The starting design is a helical minibinder of 66 residues, modelled against a pyridoxamine 5'-phosphate oxidase family protein from Actinomycetota.

Target sequence: MAQVVGEEIPDVVTATFDGTDLERKLGLGFVMVTVDPDGQARPCMVSAGEMLVLDRRTIRLGLWSGTSTSRNLAAGSAVLFCHVAEGVVYYLRGHARSLAADPEARLDCFELRVERVETDAHEGLPVTSGITFTVVDPDPPAVLAMWERQLAVIRAAS

Starting binder sequence: GMSELYDFLMVIDVNSDEDLEKLRKIIEKVLGMDGKNAPSVEEIRQAADDLQPLTFVLWLEQYKKS

Every complex described here is a computed model, and every binding outcome is a prediction drawn from those models, not a measurement.

The binder meets the target mainly through helix 1, helix 4 and the end of helix 3. In helix 1, Y6 and M10 lie along the target helix spanning A142 to Q150, while D7 forms a salt bridge with target R149. In the following loop, binder D13 pairs with target R106. Target W64 is surrounded by binder L9, I12, V14, A48, P53 and F56. Binder D49 and Q52 make hydrogen bonds to target S68 and the backbone of target W64, respectively. In helix 4, L54, T55 and L58 cover a largely nonpolar surface formed by target M45, F133, P138, V143 and W147.

Each mutant is built from, and compared with, the best design so far, called the incumbent.

## Mutant 1: F56M

F56M, in binder helix 4, gives about the same predicted affinity as the starting design. Both the phenylalanine ring and the flexible methionine chain rest against target W64, which suggests that this contact does not require an aromatic partner. F56 stays.

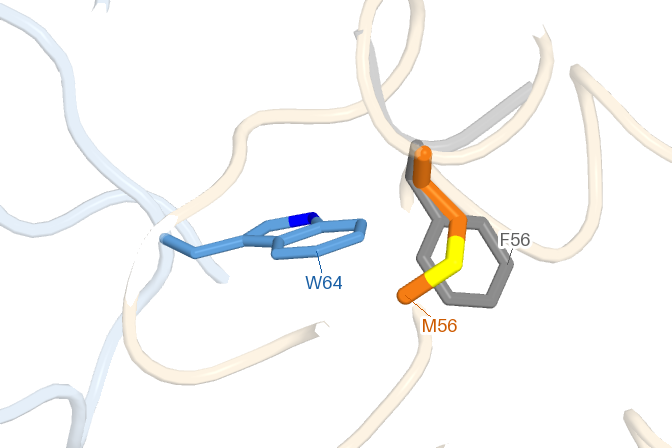
F56M beside target W64, with the old side chain in gray, the new one in orange and the target residue in blue. Dashes in these pictures mark polar contacts in a single prediction; only those that persist from model to model count as bonds in the text.

## Mutant 2: D49Y and Q52F

On this prediction, D49Y with Q52F would make binding far weaker. At the end of binder helix 3, D49 forms a salt bridge with target R42 and hydrogen bonds with target S68, while loop residue Q52 bonds to the backbone of target W64. The mutant cannot be placed reliably on the target, so its contacts are unknown. Exchanging these polar groups for bulky rings is a plausible cause, though neither replacement is tested alone. Both are discarded.

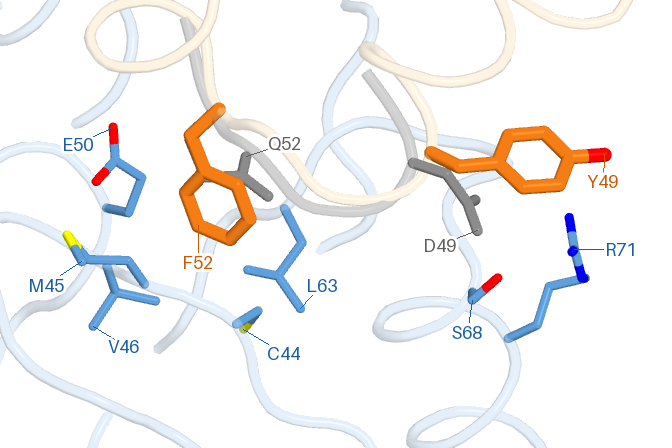
Q52F and D49Y, with target residues including M45, E50, L63 and S68.

## Mutant 3: L58W

The modelled interaction between the target and the L58W mutant is essentially unaffected. In binder helix 4, leucine touches target F133 and P138, whereas tryptophan keeps only F133. A backbone hydrogen bond also appears between binder M10 and target R106. These changes bring no net advantage, and L58 is retained.

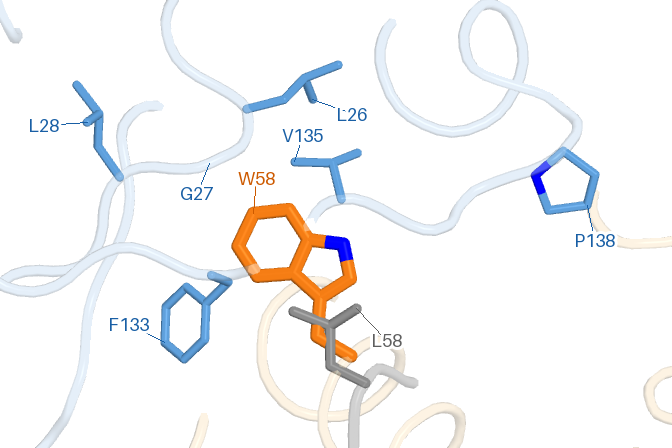
L58W, with target residues including L26, F133, V135 and P138.

## Mutant 4: A48M

With A48M, in binder helix 3, predicted affinity improves over the incumbent. Both residues contact target W64, but the longer methionine may cover the broad indole ring more fully. The surroundings also adjust: binder I12 and V14 draw away from W64, while binder V14, Q52 and L54 gain contacts with target G66, V46 and L26, respectively. A48M is carried forward.

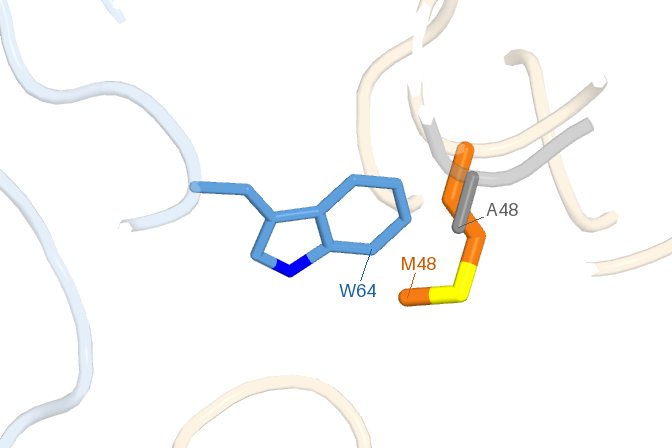
A48M beside target W64.

## Mutant 5: V57M

The V57M mutant is predicted to bind the target less well and is dropped. In the incumbent, this helix 4 valine sits against target P138, whereas methionine finds no stable partner. The compact, branched side chain seems better matched to this target loop.

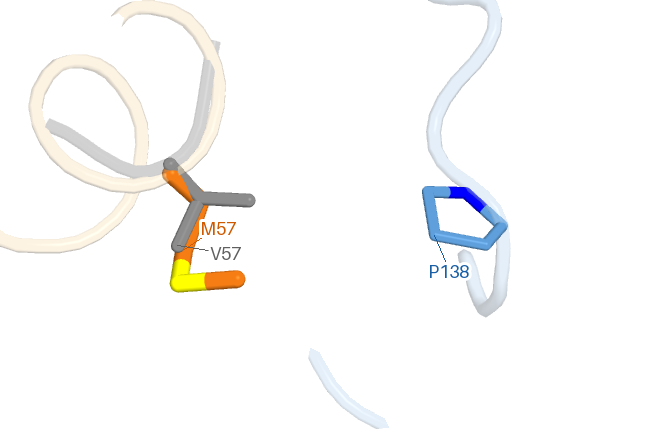
V57M beside target P138.

## Mutant 6: L58F

L58F, in binder helix 4, disfavors binding in the model, so leucine stays. Phenylalanine keeps the contact with target F133 and loses the one with target P138. Tryptophan loses the same contact without a penalty, so that loss alone does not explain the result.

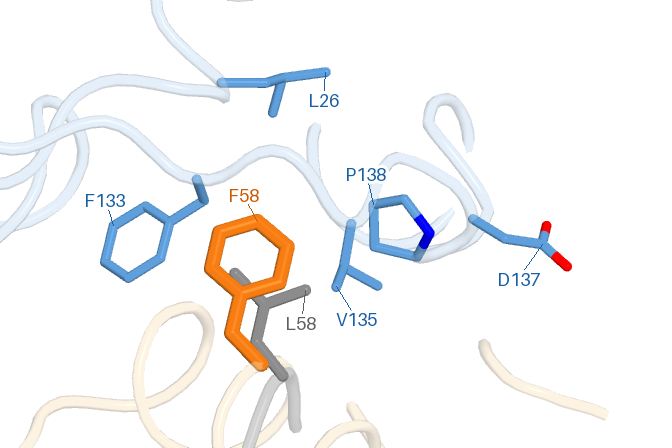
L58F, with target L26, F133, V135, D137 and P138.

## Mutant 7: Y6W and D13L

Combining Y6W and D13L produces a large loss of predicted affinity. In the incumbent, Y6 of helix 1 fits against target P138, A142, V143 and M146, and loop residue D13 pairs with target R106. The mutant yields no dependable bound arrangement. Leucine cannot form the salt bridge, and tryptophan may crowd the tyrosine site, but their effects cannot be separated here. Neither is kept.

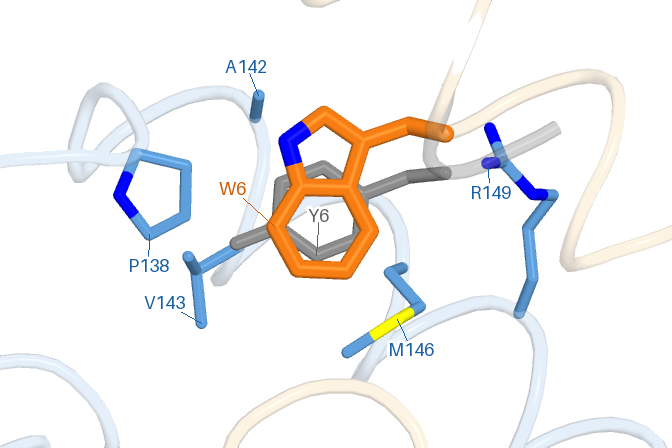
Y6W, with target P138, A142, V143, M146 and R149.

## Mutant 8: D13S

D13S is expected to make binding weaker. The binder's aspartate lies against target R106 and complements its positive charge, while the shorter, neutral serine only grazes it. Loss of the salt bridge is the likely cost, and D13 remains.

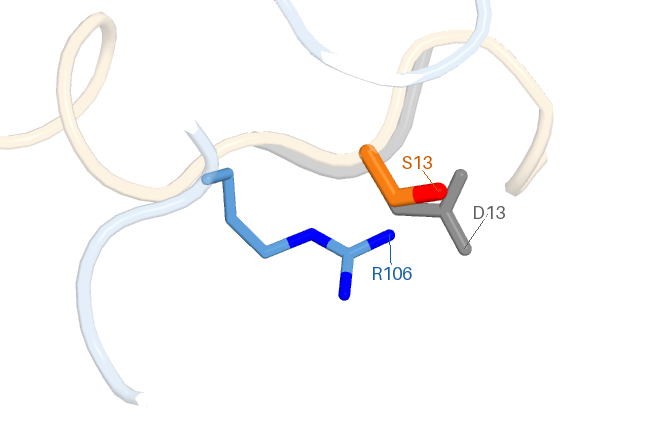
D13S beside target R106.

## Mutant 9: L54Y

The computed interaction with the target benefits from L54Y, in binder helix 4. Tyrosine preserves leucine's contacts with target L26, V143 and W147 and adds a hydrogen bond to the L26 backbone. Target P138 loses contact with both this position and binder M2. The site appears to reward a ring that covers nonpolar surface while bringing a hydroxyl to the target's main chain. L54Y joins A48M in the incumbent.

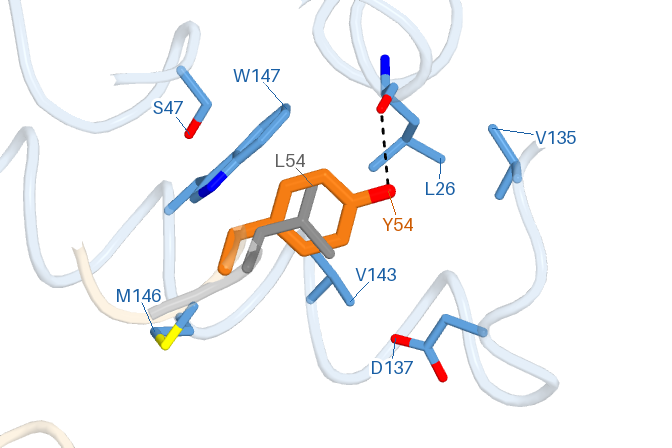
L54Y, with target residues including L26, S47, V143 and W147.

## Mutant 10: D13M

With D13M, predicted affinity falls far below that of the incumbent. The salt bridge to target R106 gives way to a marginal contact, and binder V14 and N15 lose their hold on target G66. Binder D50 also loses a backbone hydrogen bond with target M45. New contacts, including a salt bridge from binder D49 to target R71, do not compensate. The wider disturbance may explain why methionine costs more than serine, and D13 is kept.

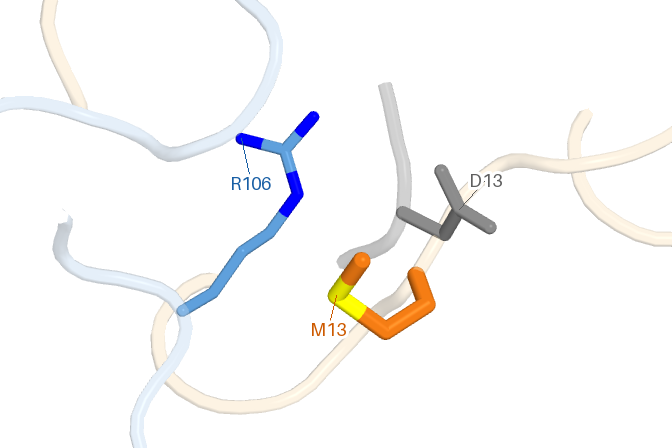
D13M beside target R106.

## Mutant 11: Y6E

The Y6E mutant binds worse in the prediction and is set aside. In the incumbent, binder Y6 forms a hydrogen bond with target D137 and covers target A142, V143 and M146. Glutamate retains only A142 and M146, although binder Y54 gains a contact with target S47. A carboxylate probably suits this nonpolar patch poorly, especially with an acidic target residue nearby.

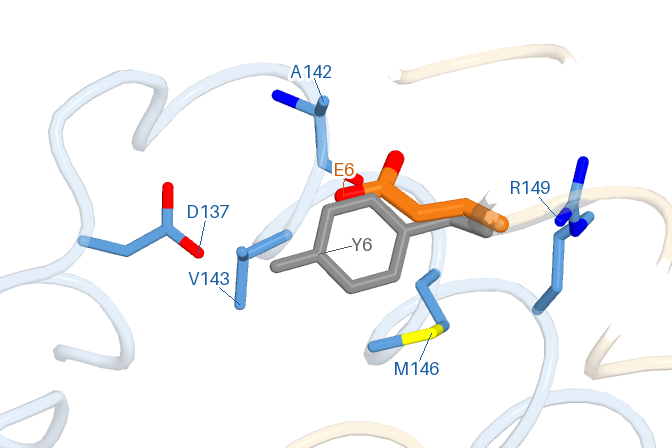
Y6E, with target D137, A142, V143, M146 and R149.

## Mutant 12: I12V and V14Y

Together, I12V and V14Y, in the loop after binder helix 1, are predicted to favor binding. Position 12 only skims target W64 and R106, before and after. At position 14, tyrosine extends valine's contact with target G66 to include T67. Binder N15 loses its hydrogen bond to the G66 backbone, and binder D50 its salt bridge with target R42. Broader coverage of the target loop may outweigh those losses, but the gain can be assigned only to the pair. Both replacements are carried forward.

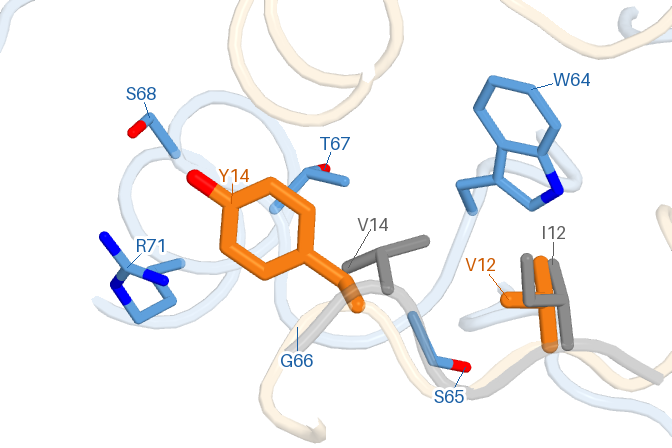
V14Y and I12V, with target residues including W64, S65, G66 and T67.

## Mutant 13: L51H

L51H, in the loop between binder helices 3 and 4, brings a gain in predicted affinity. Neither side chain makes more than glancing contact with target C44, M45 and W64. However, neighboring binder Q52 gains a main-chain hydrogen bond with the backbone of target M45, so histidine may act indirectly through the shape of the loop. This mutant becomes the incumbent.

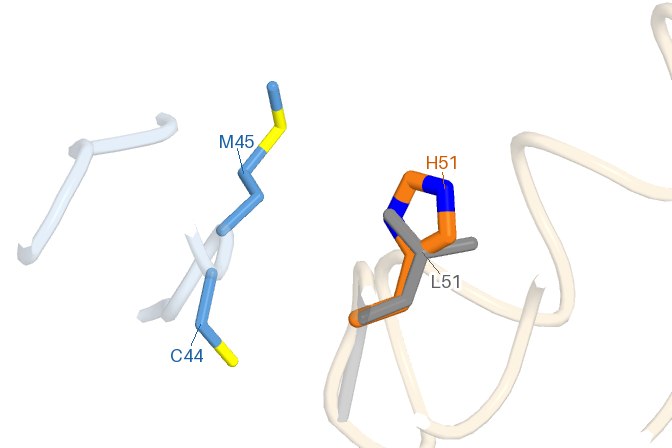
L51H, with target C44 and M45.

## Mutant 14: V11F and P53V

According to the model, V11F with P53V would weaken binding. In binder helix 1, phenylalanine makes fuller contact with target R106 than V11 does. At the start of helix 4, valine touches target W64 and M146 just as proline does. The contacts do not explain the loss; removing proline's backbone constraint is one possibility, but either replacement could be responsible. Neither is adopted.

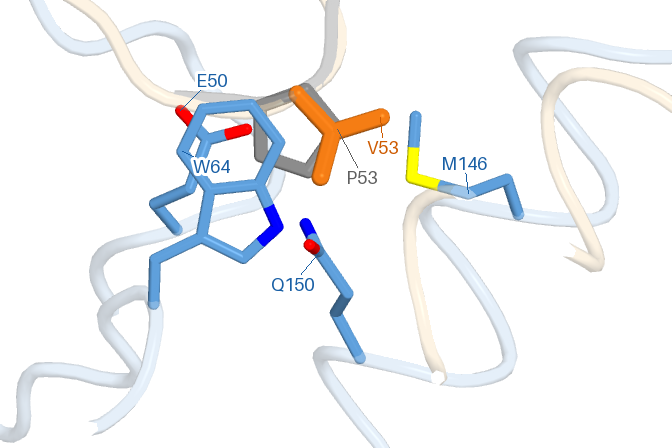
P53V, with target E50, W64, M146 and Q150.

## Mutant 15: S3K and E61D

The predicted interaction is little changed by S3K with E61D. In binder helix 1, S3 brushes target D139 and A142, and lysine brushes only D139, without forming a salt bridge. In helix 4, shortening E61 removes a faint contact with target P138. Both positions appear peripheral, and the incumbent stands.

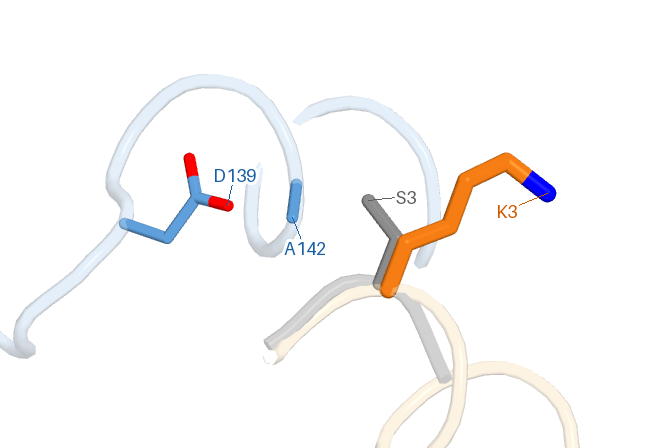
S3K, with target D139 and A142.

## Mutant 16: E61R

With E61R, computed affinity stays near that of the incumbent. Glutamate lightly touches target P138, and arginine extends this loose contact to target V136 and D137, while binder T55 loses contact with target F133. Despite the complementary charge, no salt bridge forms with D137. The replacement is not retained.

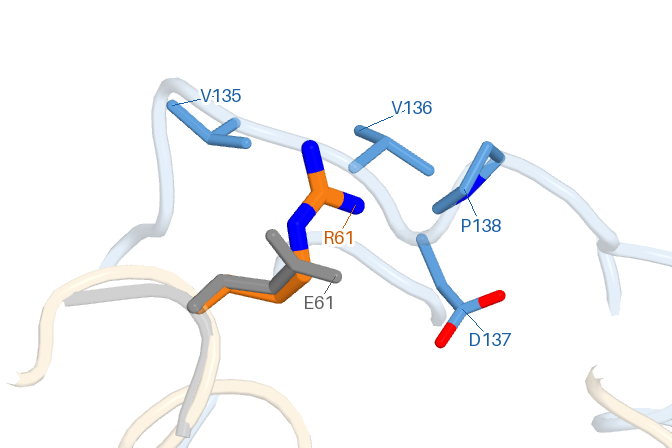
E61R, with target V135, V136, D137 and P138.

## Mutant 17: M10W and F56W

The mutant carrying M10W and F56W is expected to bind less well and is rejected. In helix 1, W10 keeps methionine's contacts with target R149 and Q150 but trades target M146 for A105 and V153. In helix 4, W56 still meets target W64. Among other shifts, binder M2 leaves target P138, binder Y6 loses its hydrogen bond to target D137, and binder E61 approaches that like-charged residue. The larger rings may unsettle helix 1, though the share of each is unknown.

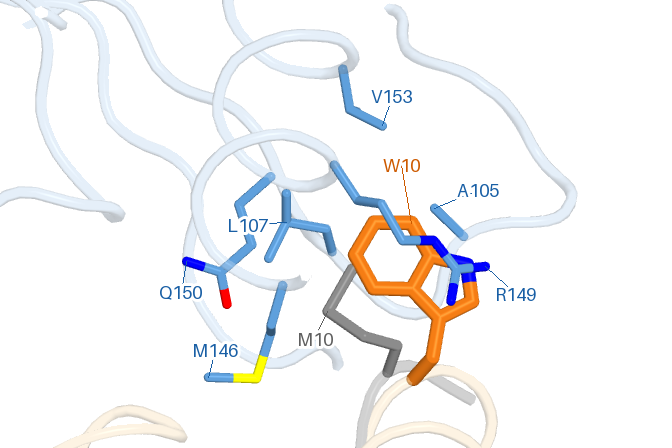
M10W, with target residues including A105, M146, R149, Q150 and V153.

## Mutant 18: P53T

P53T, at the start of binder helix 4, is predicted to disfavor binding. Threonine keeps proline's contacts with target W64 and M146 and adds a hydrogen bond to target Q150, so the contacts do not account for the decline. Proline's rigid ring may help set the start of the helix, which would also fit the result for the pair containing P53V. P53 stays.

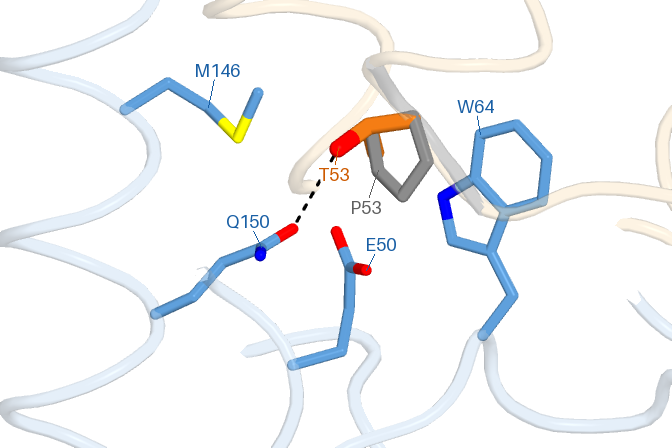
P53T, with target E50, W64, M146 and Q150.

## Mutant 19: Y6D

Y6D, in binder helix 1, leads to a loss of predicted affinity. Aspartate reaches only target M146, giving up target A142 and V143 and the hydrogen bond to target D137. Binder M2 also leaves target P138 and D139, binder T55 loses its bond to the target M45 backbone, and binder E61 nears the negative charge of D137. As with glutamate, an acid seems a poor substitute for the tyrosine ring. Y6 is retained.

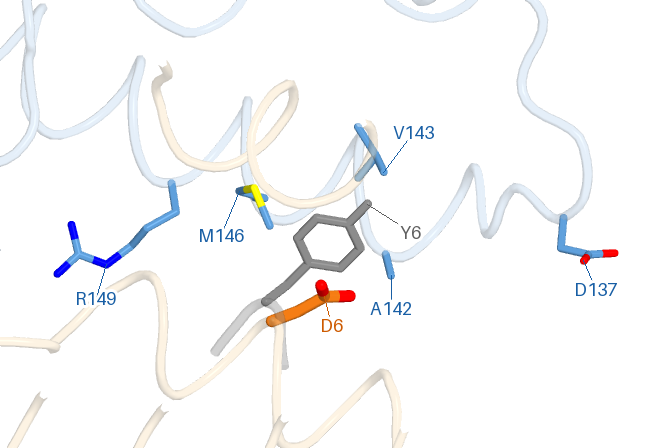
Y6D, with target D137, A142, V143, M146 and R149.

## The resulting design

The best design overall carries I12V, V14Y, A48M, L51H and L54Y. It is predicted to bind far better than the starting design, and its interface is modelled with confidence.

Final binder sequence: GMSELYDFLMVVDYNSDEDLEKLRKIIEKVLGMDGKNAPSVEEIRQAMDDHQPYTFVLWLEQYKKS

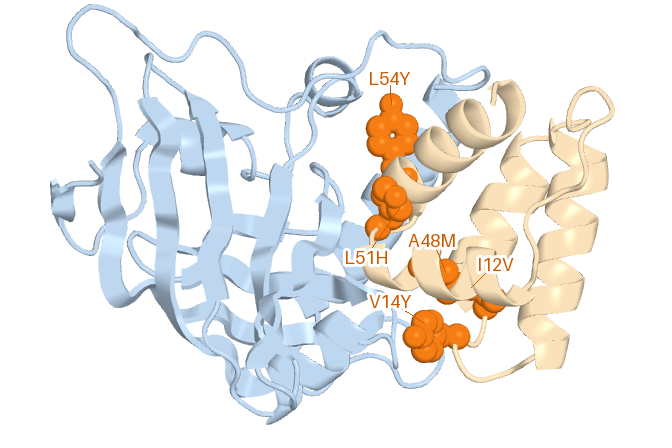
The whole final complex, with the target in pale blue, the binder in pale orange and the side chains that differ from the start as orange spheres.

The predictions favor a nonpolar enclosure for target W64, built from binder L9, M48, P53 and F56. Methionine is preferred to alanine at position 48 and tolerated at 56. They also favor tyrosines at binder positions 6 and 54, each covering part of the target helix around V143 while making a hydrogen bond, to target D137 and the target L26 backbone respectively. Binder M10 extends the coverage of that helix, and binder T55 and L58 meet target F133.

Around this core, the favored design keeps an acid at binder position 13 opposite target R106, along with the salt bridge from binder D7 to target R149, which no mutant tests. Polar side chains at binder positions 49 and 52 accompany hydrogen bonds to target S68 and the target main chain. In the binder's loops, the models prefer H51 and the combination of V12 with Y14, whose ring lies over target G66 and T67.

The predictions argue against acids at binder position 6, neutral replacements for D13, threonine in place of P53, methionine at 57 and phenylalanine at 58. Paired aromatic replacements at 49 and 52, or tryptophans at both 10 and 56, also fare poorly. The charged replacements tried at peripheral binder positions 3 and 61 offer no predicted gain.